# Editing a nanobody against 7,8-dihydroneopterin aldolase

The target is 7,8-dihydroneopterin aldolase from Chitinophagia: MSIHNHMRISLNQVSFLGYHGMYAEEKKIGNNFIVDLYVDFTPAQNSITHLEHTVDYVTVFELVQKRMAIPTSLIETIVGDLADQILNEYSLVQEVYIKITKEKMPIKNFEGNISVALTKKRVV

The starting nanobody, numbered sequentially like the target, is: QVQLQESGGGLVQAGGSLRLSCTASGRTFSDYAMGWFRQAPGKEREFVATVGQDGDFTDYADSVKGRFTISRDNAKNTVYLQMNSLKPEDTAVYYCAAFAAVVGGGPEPGRYWGQGTQVTVSS

The predicted pose of the binder on its target:
Amino acid sequence: MSIHNHMRISLNQVSFLGYHGMYAEEKKIGNNFIVDLYVDFTPAQNSITHLEHTVDYVTVFELVQKRMAIPTSLIETIVGDLADQILNEYSLVQEVYIKITKEKMPIKNFEGNISVALTKKRVV
Amino acid sequence: QVQLQESGGGLVQAGGSLRLSCTASGRTFSDYAMGWFRQAPGKEREFVATVGQDGDFTDYADSVKGRFTISRDNAKNTVYLQMNSLKPEDTAVYYCAAFAAVVGGGPEPGRYWGQGTQVTVSS
């Protein structure tokens, strides 16, 4: 029998003011964006006592915050860039999931929001 | 708080080039993504280009793609817009902008504007 350890670290419902969108007014006015993200990994040690044994969620948040500051036409680009950055910077991560929700749509009479999500896996 | 000052505008003939500069005063320039916007007479201010904090993740308006290049030099607290193959429709006041992602519903603005510099492209 083998014991399989698997850990998930999540950022849940992190809210940002950002200036993303295809329409010119979206880059002028801004919008509220909600980020949901998880990373899956196998801990480097069975007993986690140091940051190198795990993924530092503070640095993951700072990476997300840094990318969300950059006005970008397509949300799809942002989720892709974040997934690539996370996989490149955290060798322990086997899977990353990122969803970005744009809270307001510039569509007349539209009540609701839209999100784009991406899951990216390291190939073993 | 960041203060932005544009320079390098002027009068140029169609087909010509200009390089705009925007210098930030303050110690946190490298914390901001930077961008350029423009406003022609009687029109809304429109997006031109952005660049990430490290000079990466560039994006351009379709109308300038292939002709304009945004770049930054963090050692000089400066962002640039190289404008090539200028057209009369590029005539506008060009504004520098600095962006930060404001976490939560905090009251801080996520964007700061410069004063603007005039670019006039004559046919």
């Amino acid at each position: 029998m083998s014991i399989h350890n698997h850990m998930r670290i999540s950022l849940n419902q992190v809210s940002f003011l950002g200036y993303h969108g295809m329409y010119a007014e979206e880059k002028k006015i801004g919008n509220n964006f909600i980020v949901d993200l998880y990373v899956d990994f196998t801990p480097a040690q069975n007993s986690i006592t140091h940051l190198e044994h795990t993924v530092d969620y503070v640095t993951v948040f700072e990476l997300v915050q840094k990318r969300m500051a950059i006005p970008t036409s397509l949300i799809e680009t942002i989720v892709g860039d974040l997934a690539d950055q996370i996989l490149n910077e955290y060798s322990l991560v086997q899977e990353v999931y990122i969803k970005i929700t744009k809270e307001k749509m510039p569509i007349k009479n539209f009540e609701g929001n839209i999100s784009v999500a991406l899951t990216k896996k390291r190939v073993v | 708080q960041v203060q932005l000052q544009e320079s390098g505008g002027g009068l140029v003939q169609a087909g010509g080039s200009l390089r705009l500069s925007c210098t930030a005063s303050g110690r946190t320039f490298s914390d901001y993504a930077m961008g350029w916007f423009r406003q022609a007479p009687g029109k809304e201010r429109e997006f031109v280009a952005t660049v990430g904090q490290d000079g990466d993740f560039t994006d351009y308006a379709d109308s300038v793609k292939g002709r304009f290049t945004i770049s930054r030099d963090n050692a000089k607290n400066t962002v640039y817009l190289q404008m090539n193959s200028l057209k009369p429709e590029d005539t506008a006041v060009y504004y520098c902008a600095a962006f930060a992602a404001v976490v939560g519903g905090g009251p801080e603005p996520g964007r700061y504007w410069g004063q603007g510099t005039q670019v006039t492209v004559s046919s």

All structures and outcomes here are computed predictions, not laboratory measurements.

## Step 1: Ala33 to Ser, Asp54 to Arg, Arg111 to Asp

What happens with one edit in each of the binder's CDR loops?

Predicted binding is far weaker, so the starting design remains the current lead. No reliable pose emerges. Originally, Ala33 touches target Ile70, Asp54 pairs with target Lys66, and Arg111 meets target Tyr19, Lys27 and Lys28. Arg54 might repel Lys66, but any of the edits could be responsible.

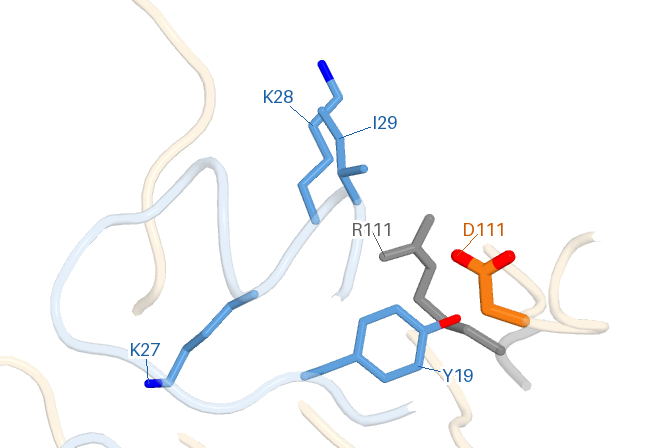
Arg111 to Asp, with the old side chain gray, the new one orange, and target Tyr19, Lys27 and Lys28 blue. Dashes in these pictures mark polar contacts in a single prediction; a bond that most other predictions lack is treated as absent in the text.

## Step 2: Val102 to Leu

How does a longer hydrophobic side chain fare in CDR3?

It is expected to hurt and is dropped. The backbone hydrogen bond with target Leu17 survives, but packing against that residue disappears, suggesting that leucine fits less well in this version of the loop.

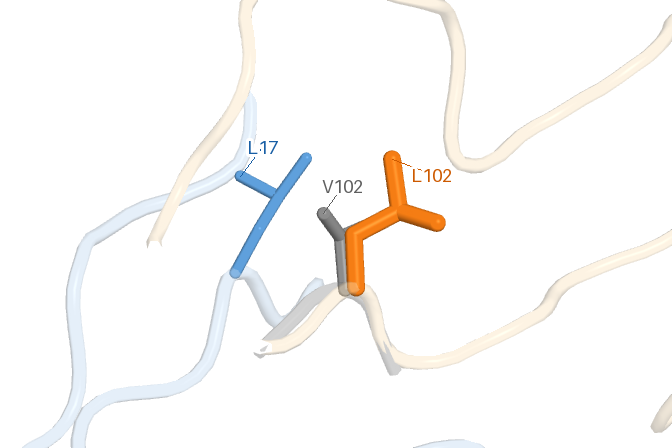
Val102 to Leu beside target Leu17.

## Step 3: Phe99 to Asp, Ala100 to Gly, Val102 to Met

What do these CDR3 edits do together?

They are predicted to be deleterious and are discarded. Asp99 still touches target Tyr19 but loses Pro71, while Gly100, like alanine, only grazes target Ala69. Met102 gives up the backbone bond to target Leu17, and binder Gly104 loses its bond to target Ser15, so the loop seems to loosen.

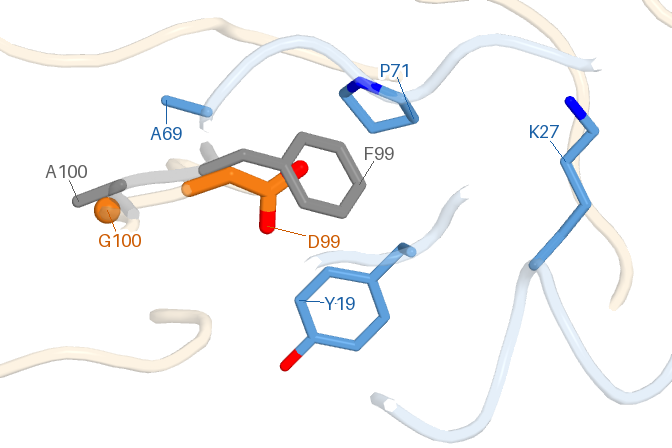
Phe99 to Asp and Ala100 to Gly near target Tyr19, Ala69 and Pro71.

## Step 4: Asp59 to Glu

Does lengthening an acidic CDR2 side chain matter?

The edit is predicted to be beneficial and enters the current lead. Glu59 keeps the hydrogen bonds to target Ser73, adds packing against Thr72 and Ser73, and forms a salt bridge with target Lys27. The extra reach apparently outweighs losses elsewhere, including binder Phe57's contacts with target Asp81 and Gln85.

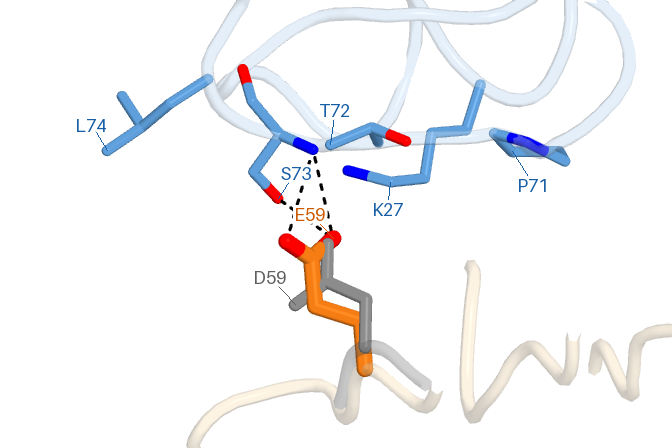
Asp59 to Glu with target Lys27, Thr72 and Ser73.

## Step 5: Gly104 to Ser

What does a small hydroxyl side chain do in CDR3?

It is predicted to be neutral and is not kept. Glycine's backbone bond to target Ser15 gives way to hydrogen bonds with target Ser15, Asn32 and the backbone of Phe16 and Leu17. These may only repay the lost bond and the cost of shedding water.

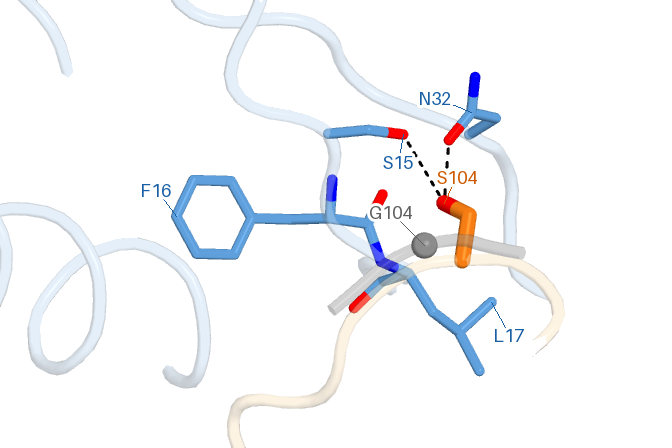
Gly104 to Ser among target Ser15, Phe16, Leu17 and Asn32.

## Step 6: Gln53 to Glu

What follows when a CDR2 amide becomes an acid?

Predicted binding is much weaker, and Gln53 stays. Glutamate still rests against target Lys66 but loses both the hydrogen bond to its backbone and the contact with target Ile70. A likely reason is that an amide can donate a hydrogen bond to a backbone carbonyl, whereas a carboxylate cannot.

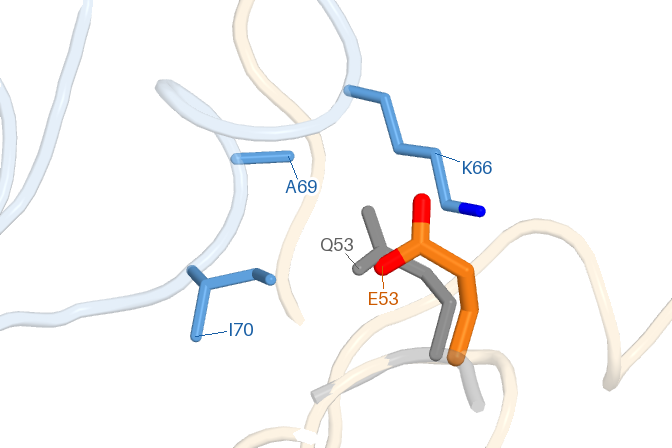
Gln53 to Glu beside target Lys66 and Ile70.

## Step 7: Phe57 to Val, Val102 to Trp, Gly104 to Phe

What if CDR2 loses a ring while CDR3 gains aromatic residues?

The combination is expected to hurt and is set aside. Val57 keeps target Ile70 but no longer reaches Arg67 or Thr72. Trp102 and Phe104 forfeit the backbone bonds to target Leu17 and Ser15 without settling against the surface, perhaps because their combined bulk displaces the loop.

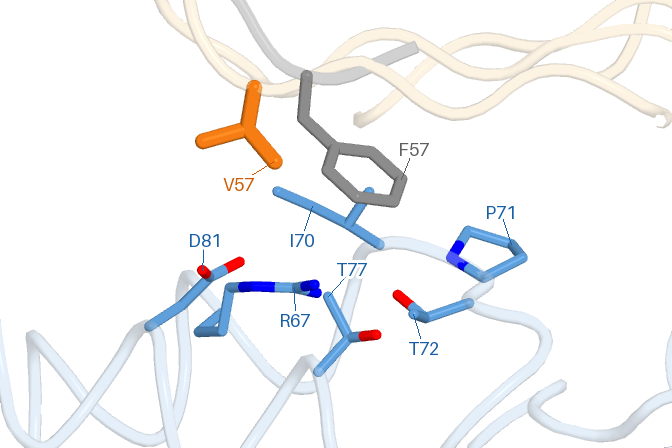
Phe57 to Val near target Arg67, Ile70 and Thr72.

## Step 8: Gly52 to Phe, Phe99 to Ile, Val102 to Tyr

How does this redistribution of rings across CDR2 and CDR3 fare?

It is predicted to be severely damaging, leaving the current lead unchanged. The variant cannot be placed reliably, so its contacts offer no explanation. Beforehand, Gly52 skims target Ile70, Phe99 lies against target Tyr19 and Pro71, and Val102 holds target Leu17.

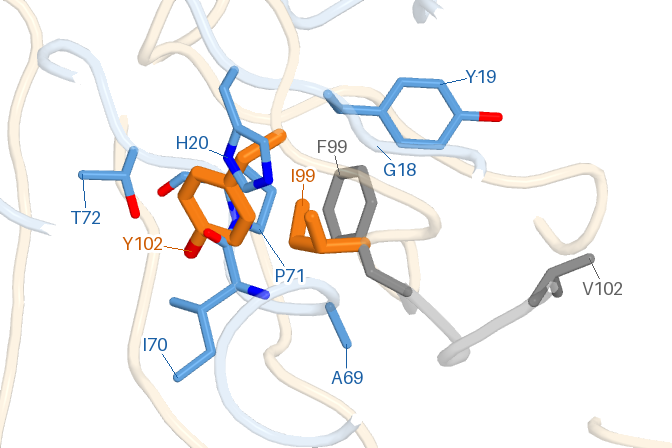
Val102 to Tyr and Phe99 to Ile, laid onto the earlier design's pose, near target Tyr19 and Pro71.

## Step 9: Glu59 to Asp, Phe99 to Met, Val103 to Tyr

What comes of restoring Asp59 alongside two CDR3 edits?

The set is expected to hurt greatly and is dropped. Asp59 lets go of target Lys27, Thr72 and Ser73, and Met99 keeps target Pro71 but loses Tyr19. Tyr103 packs against target Val14, Phe16 and Phe61, where valine made little contact, but this apparently cannot compensate.

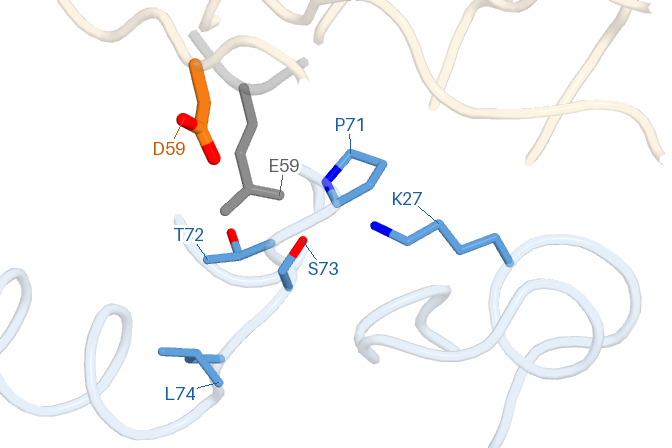
Glu59 to Asp with target Lys27, Thr72 and Ser73.

## Step 10: Gly52 to Ala, Asp54 to Trp, Glu59 to Asn

What if CDR2 trades a glycine and two acids for these uncharged residues?

Predicted binding is far weaker, and none is kept. The pose becomes uncertain. Removing the charges that pair with target Lys66 and Lys27 could contribute, as could crowding at binder position 52, beside target Ile70.

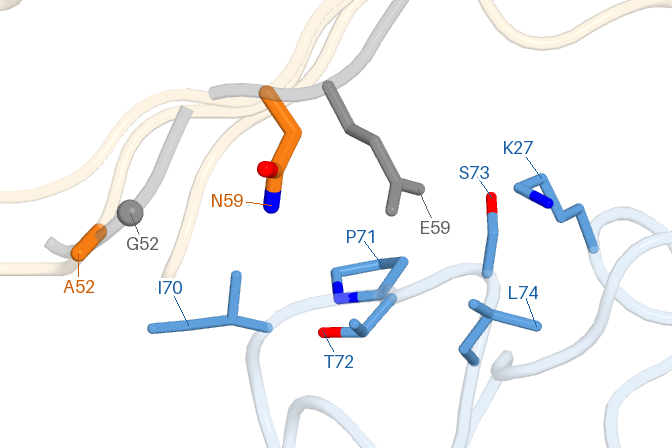
Glu59 to Asn and Gly52 to Ala near target Lys27, Ile70 and Ser73.

## Step 11: Val103 to Leu

How does leucine fare at this CDR3 position?

It is predicted to be tolerated, with about the same result as the current lead, which keeps valine. Valine only brushes target Ser15, Phe16 and Leu17, whereas leucine settles against target Phe16 and Phe61. The contacts do not explain why this hydrophobic match brings no clear gain.

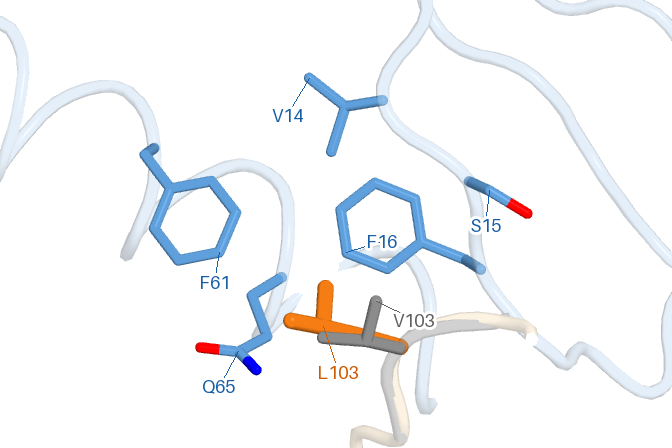
Val103 to Leu beside target Phe16 and Phe61.

## Step 12: Gly52 to Lys

What happens when a CDR2 glycine becomes long and positively charged?

The edit is predicted to be highly deleterious and is rejected. No dependable pose remains. Since phenylalanine and alanine here also belong to variants that lose their pose, this spot near target Ile70 may need glycine's small size or backbone freedom.

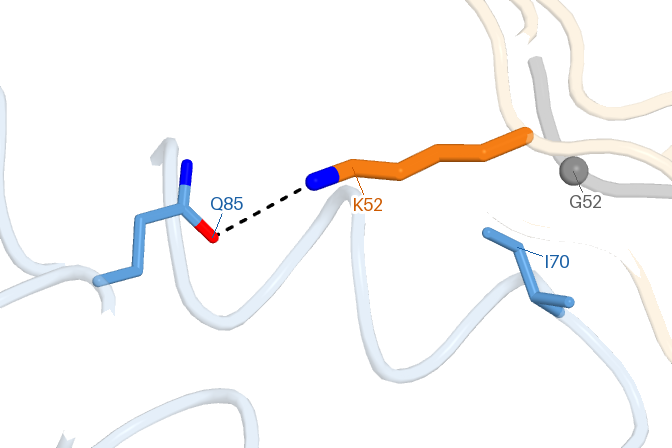
Gly52 to Lys near target Ile70 and Gln85.

## Step 13: Asp54 to Glu, Val103 to Leu, Arg111 to Leu

What results from a longer CDR2 acid and two CDR3 leucines?

Predicted binding is stronger, and all three edits join the current lead. Glu54 keeps the salt bridge to target Lys66 and adds packing against it. Leu103 again meets target Phe16 and Phe61. Leu111 exchanges arginine's hydrogen bond to target Lys28 for a backbone bond to target Tyr19, and packs against both. Removing a positive charge near lysines may help, but only Leu103 has been tried alone, without clear effect.

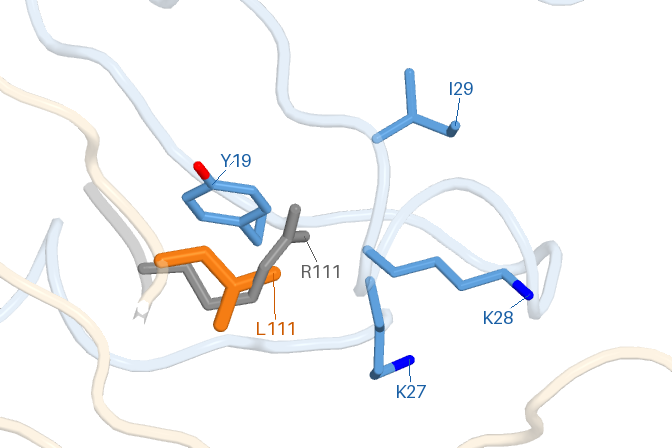
Arg111 to Leu with target Tyr19, Lys27 and Lys28.

## Step 14: Gln53 to Trp, Phe57 to Arg, Leu111 to Tyr

How do these large side chains fare in CDR2 and CDR3?

They are predicted to be very damaging and are discarded. Trp53 preserves packing but loses the bond to target Lys66's backbone. Arg57 gains a salt bridge with target Asp81, yet sits near target Arg67, which probably repels it. Tyr111 bonds to target Lys27's backbone but stops packing against Lys28.

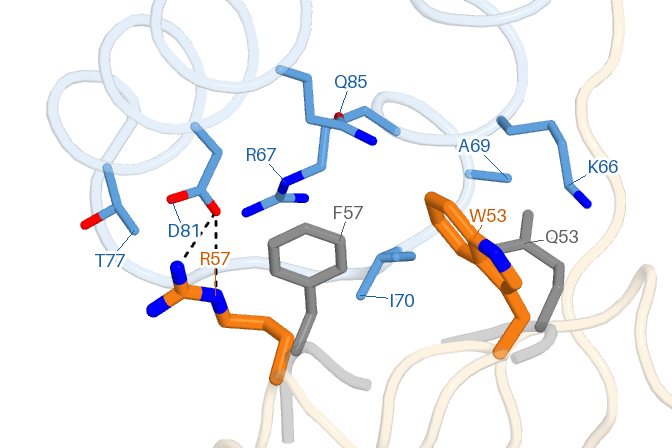
Phe57 to Arg and Gln53 to Trp near target Lys66, Arg67, Ile70 and Asp81.

## Step 15: Glu59 to Tyr, Phe99 to Val, Gly104 to Asn

What if CDR2 gains a ring while CDR3 loses one and gains an amide?

This is expected to hurt badly, so the current lead stands. With no trustworthy pose, the cause is unclear. The edits put at risk Glu59's bonds to target Ser73, Phe99's packing on target Tyr19 and Pro71, and Gly104's bond to target Ser15.

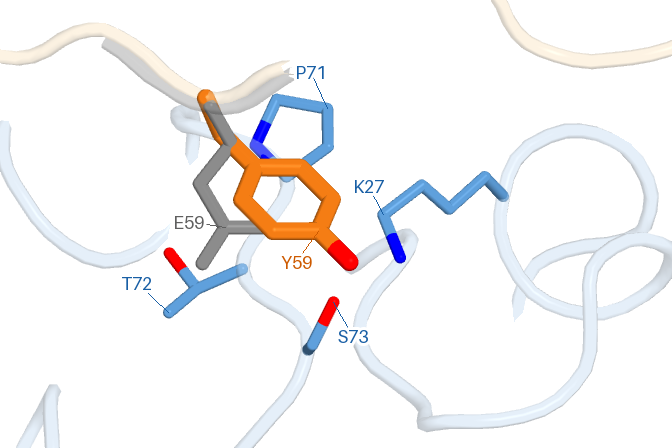
Glu59 to Tyr, laid onto the earlier design's pose, near target Lys27, Thr72 and Ser73.

## Step 16: Phe57 to Gln, Phe99 to Met, Leu111 to Trp

What comes of replacing a phenylalanine in both CDR2 and CDR3 while enlarging residue 111?

Predicted binding is much weaker, and the edits are dropped. Gln57 retains target Ile70 but loses Arg67, Asp81 and Gln85. Met99 shifts from target Pro71 to Ala69, and Trp111 from target Lys28 to Pro71. Binder Val102 also loses its backbone bond to target Leu17, suggesting that CDR3 moves.

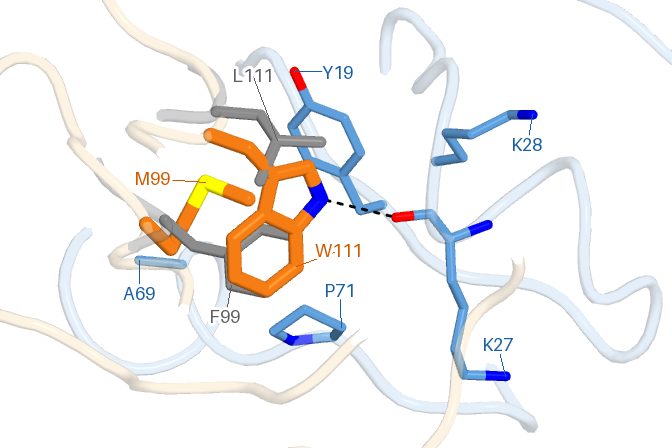
Leu111 to Trp and Phe99 to Met near target Tyr19, Lys28, Ala69 and Pro71.

## Step 17: Val102 to Leu, Gly104 to Tyr, Pro107 to Thr

How does Leu102 fare alongside two other CDR3 edits?

The combination is predicted to be advantageous and becomes the current lead. Tyr104 keeps the backbone bond to target Ser15 and spreads over target Ser15, Phe16, Leu17, Asn31 and Asn32. Unlike in step 2, Leu102 retains both its bond and its packing with target Leu17. Residue 107 makes no lasting contact before or after. Tyrosine's broad surface is a plausible contributor, though no variant isolates it.

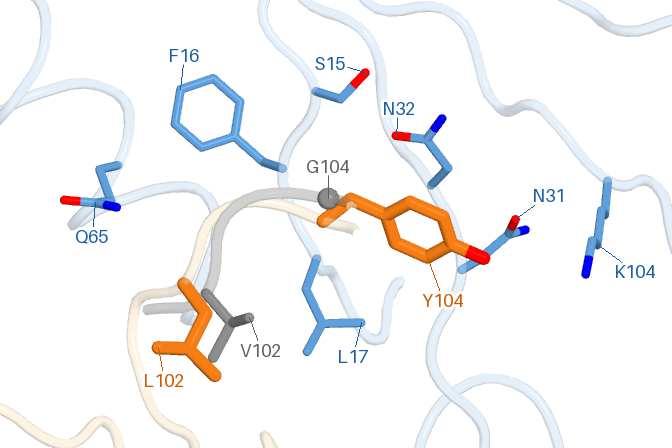
Gly104 to Tyr and Val102 to Leu with target Ser15, Phe16, Leu17, Asn31 and Asn32.

## What this target wants from a binder

The best design carries the edits of steps 4, 13 and 17, and its predicted binding is far stronger than the starting design's: QVQLQESGGGLVQAGGSLRLSCTASGRTFSDYAMGWFRQAPGKEREFVATVGQEGDFTEYADSVKGRFTISRDNAKNTVYLQMNSLKPEDTAVYYCAAFAALLYGGTEPGLYWGQGTQVTVSS

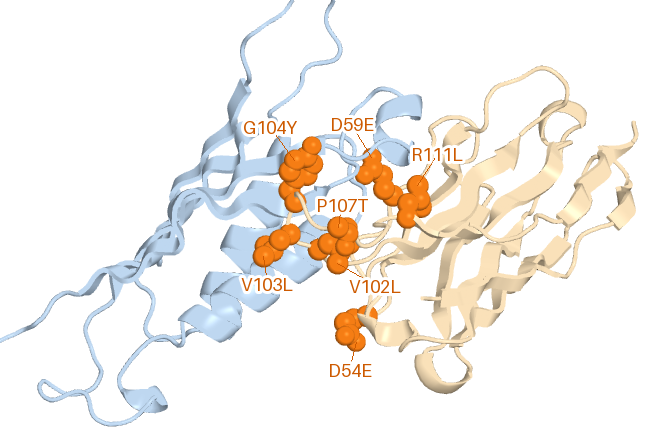
The final complex, with the target pale blue, the binder pale orange, and side chains that differ from the start as orange spheres.

In CDR2, the predictions favor glycine at 52, glutamine at 53 to bond with target Lys66's backbone, and an acid at 54 to pair with that lysine's charge. They also favor phenylalanine at 57 across target Arg67 and Ile70, and glutamate at 59 against target Thr72 and Ser73. Glu59's salt bridge to target Lys27 does not persist in the final design.

In CDR3, they favor phenylalanine at 99 against target Tyr19 and Pro71, and backbone bonds from 102 and 104 to target Leu17 and Ser15. Leucines at 102, 103 and 111 and tyrosine at 104 supply packing, though their support comes from combined edits. Framework residues Phe37, Phe47 and Trp113 cover target Lys27 and Lys28.

The predictions argue against lysine at 52 and glutamate at 53. Less directly, they discourage any side chain at 52, replacing Phe57 or Phe99, placing positive charge beside target Lys66 or Arg67, and adding bulk that costs CDR3 its backbone bonds.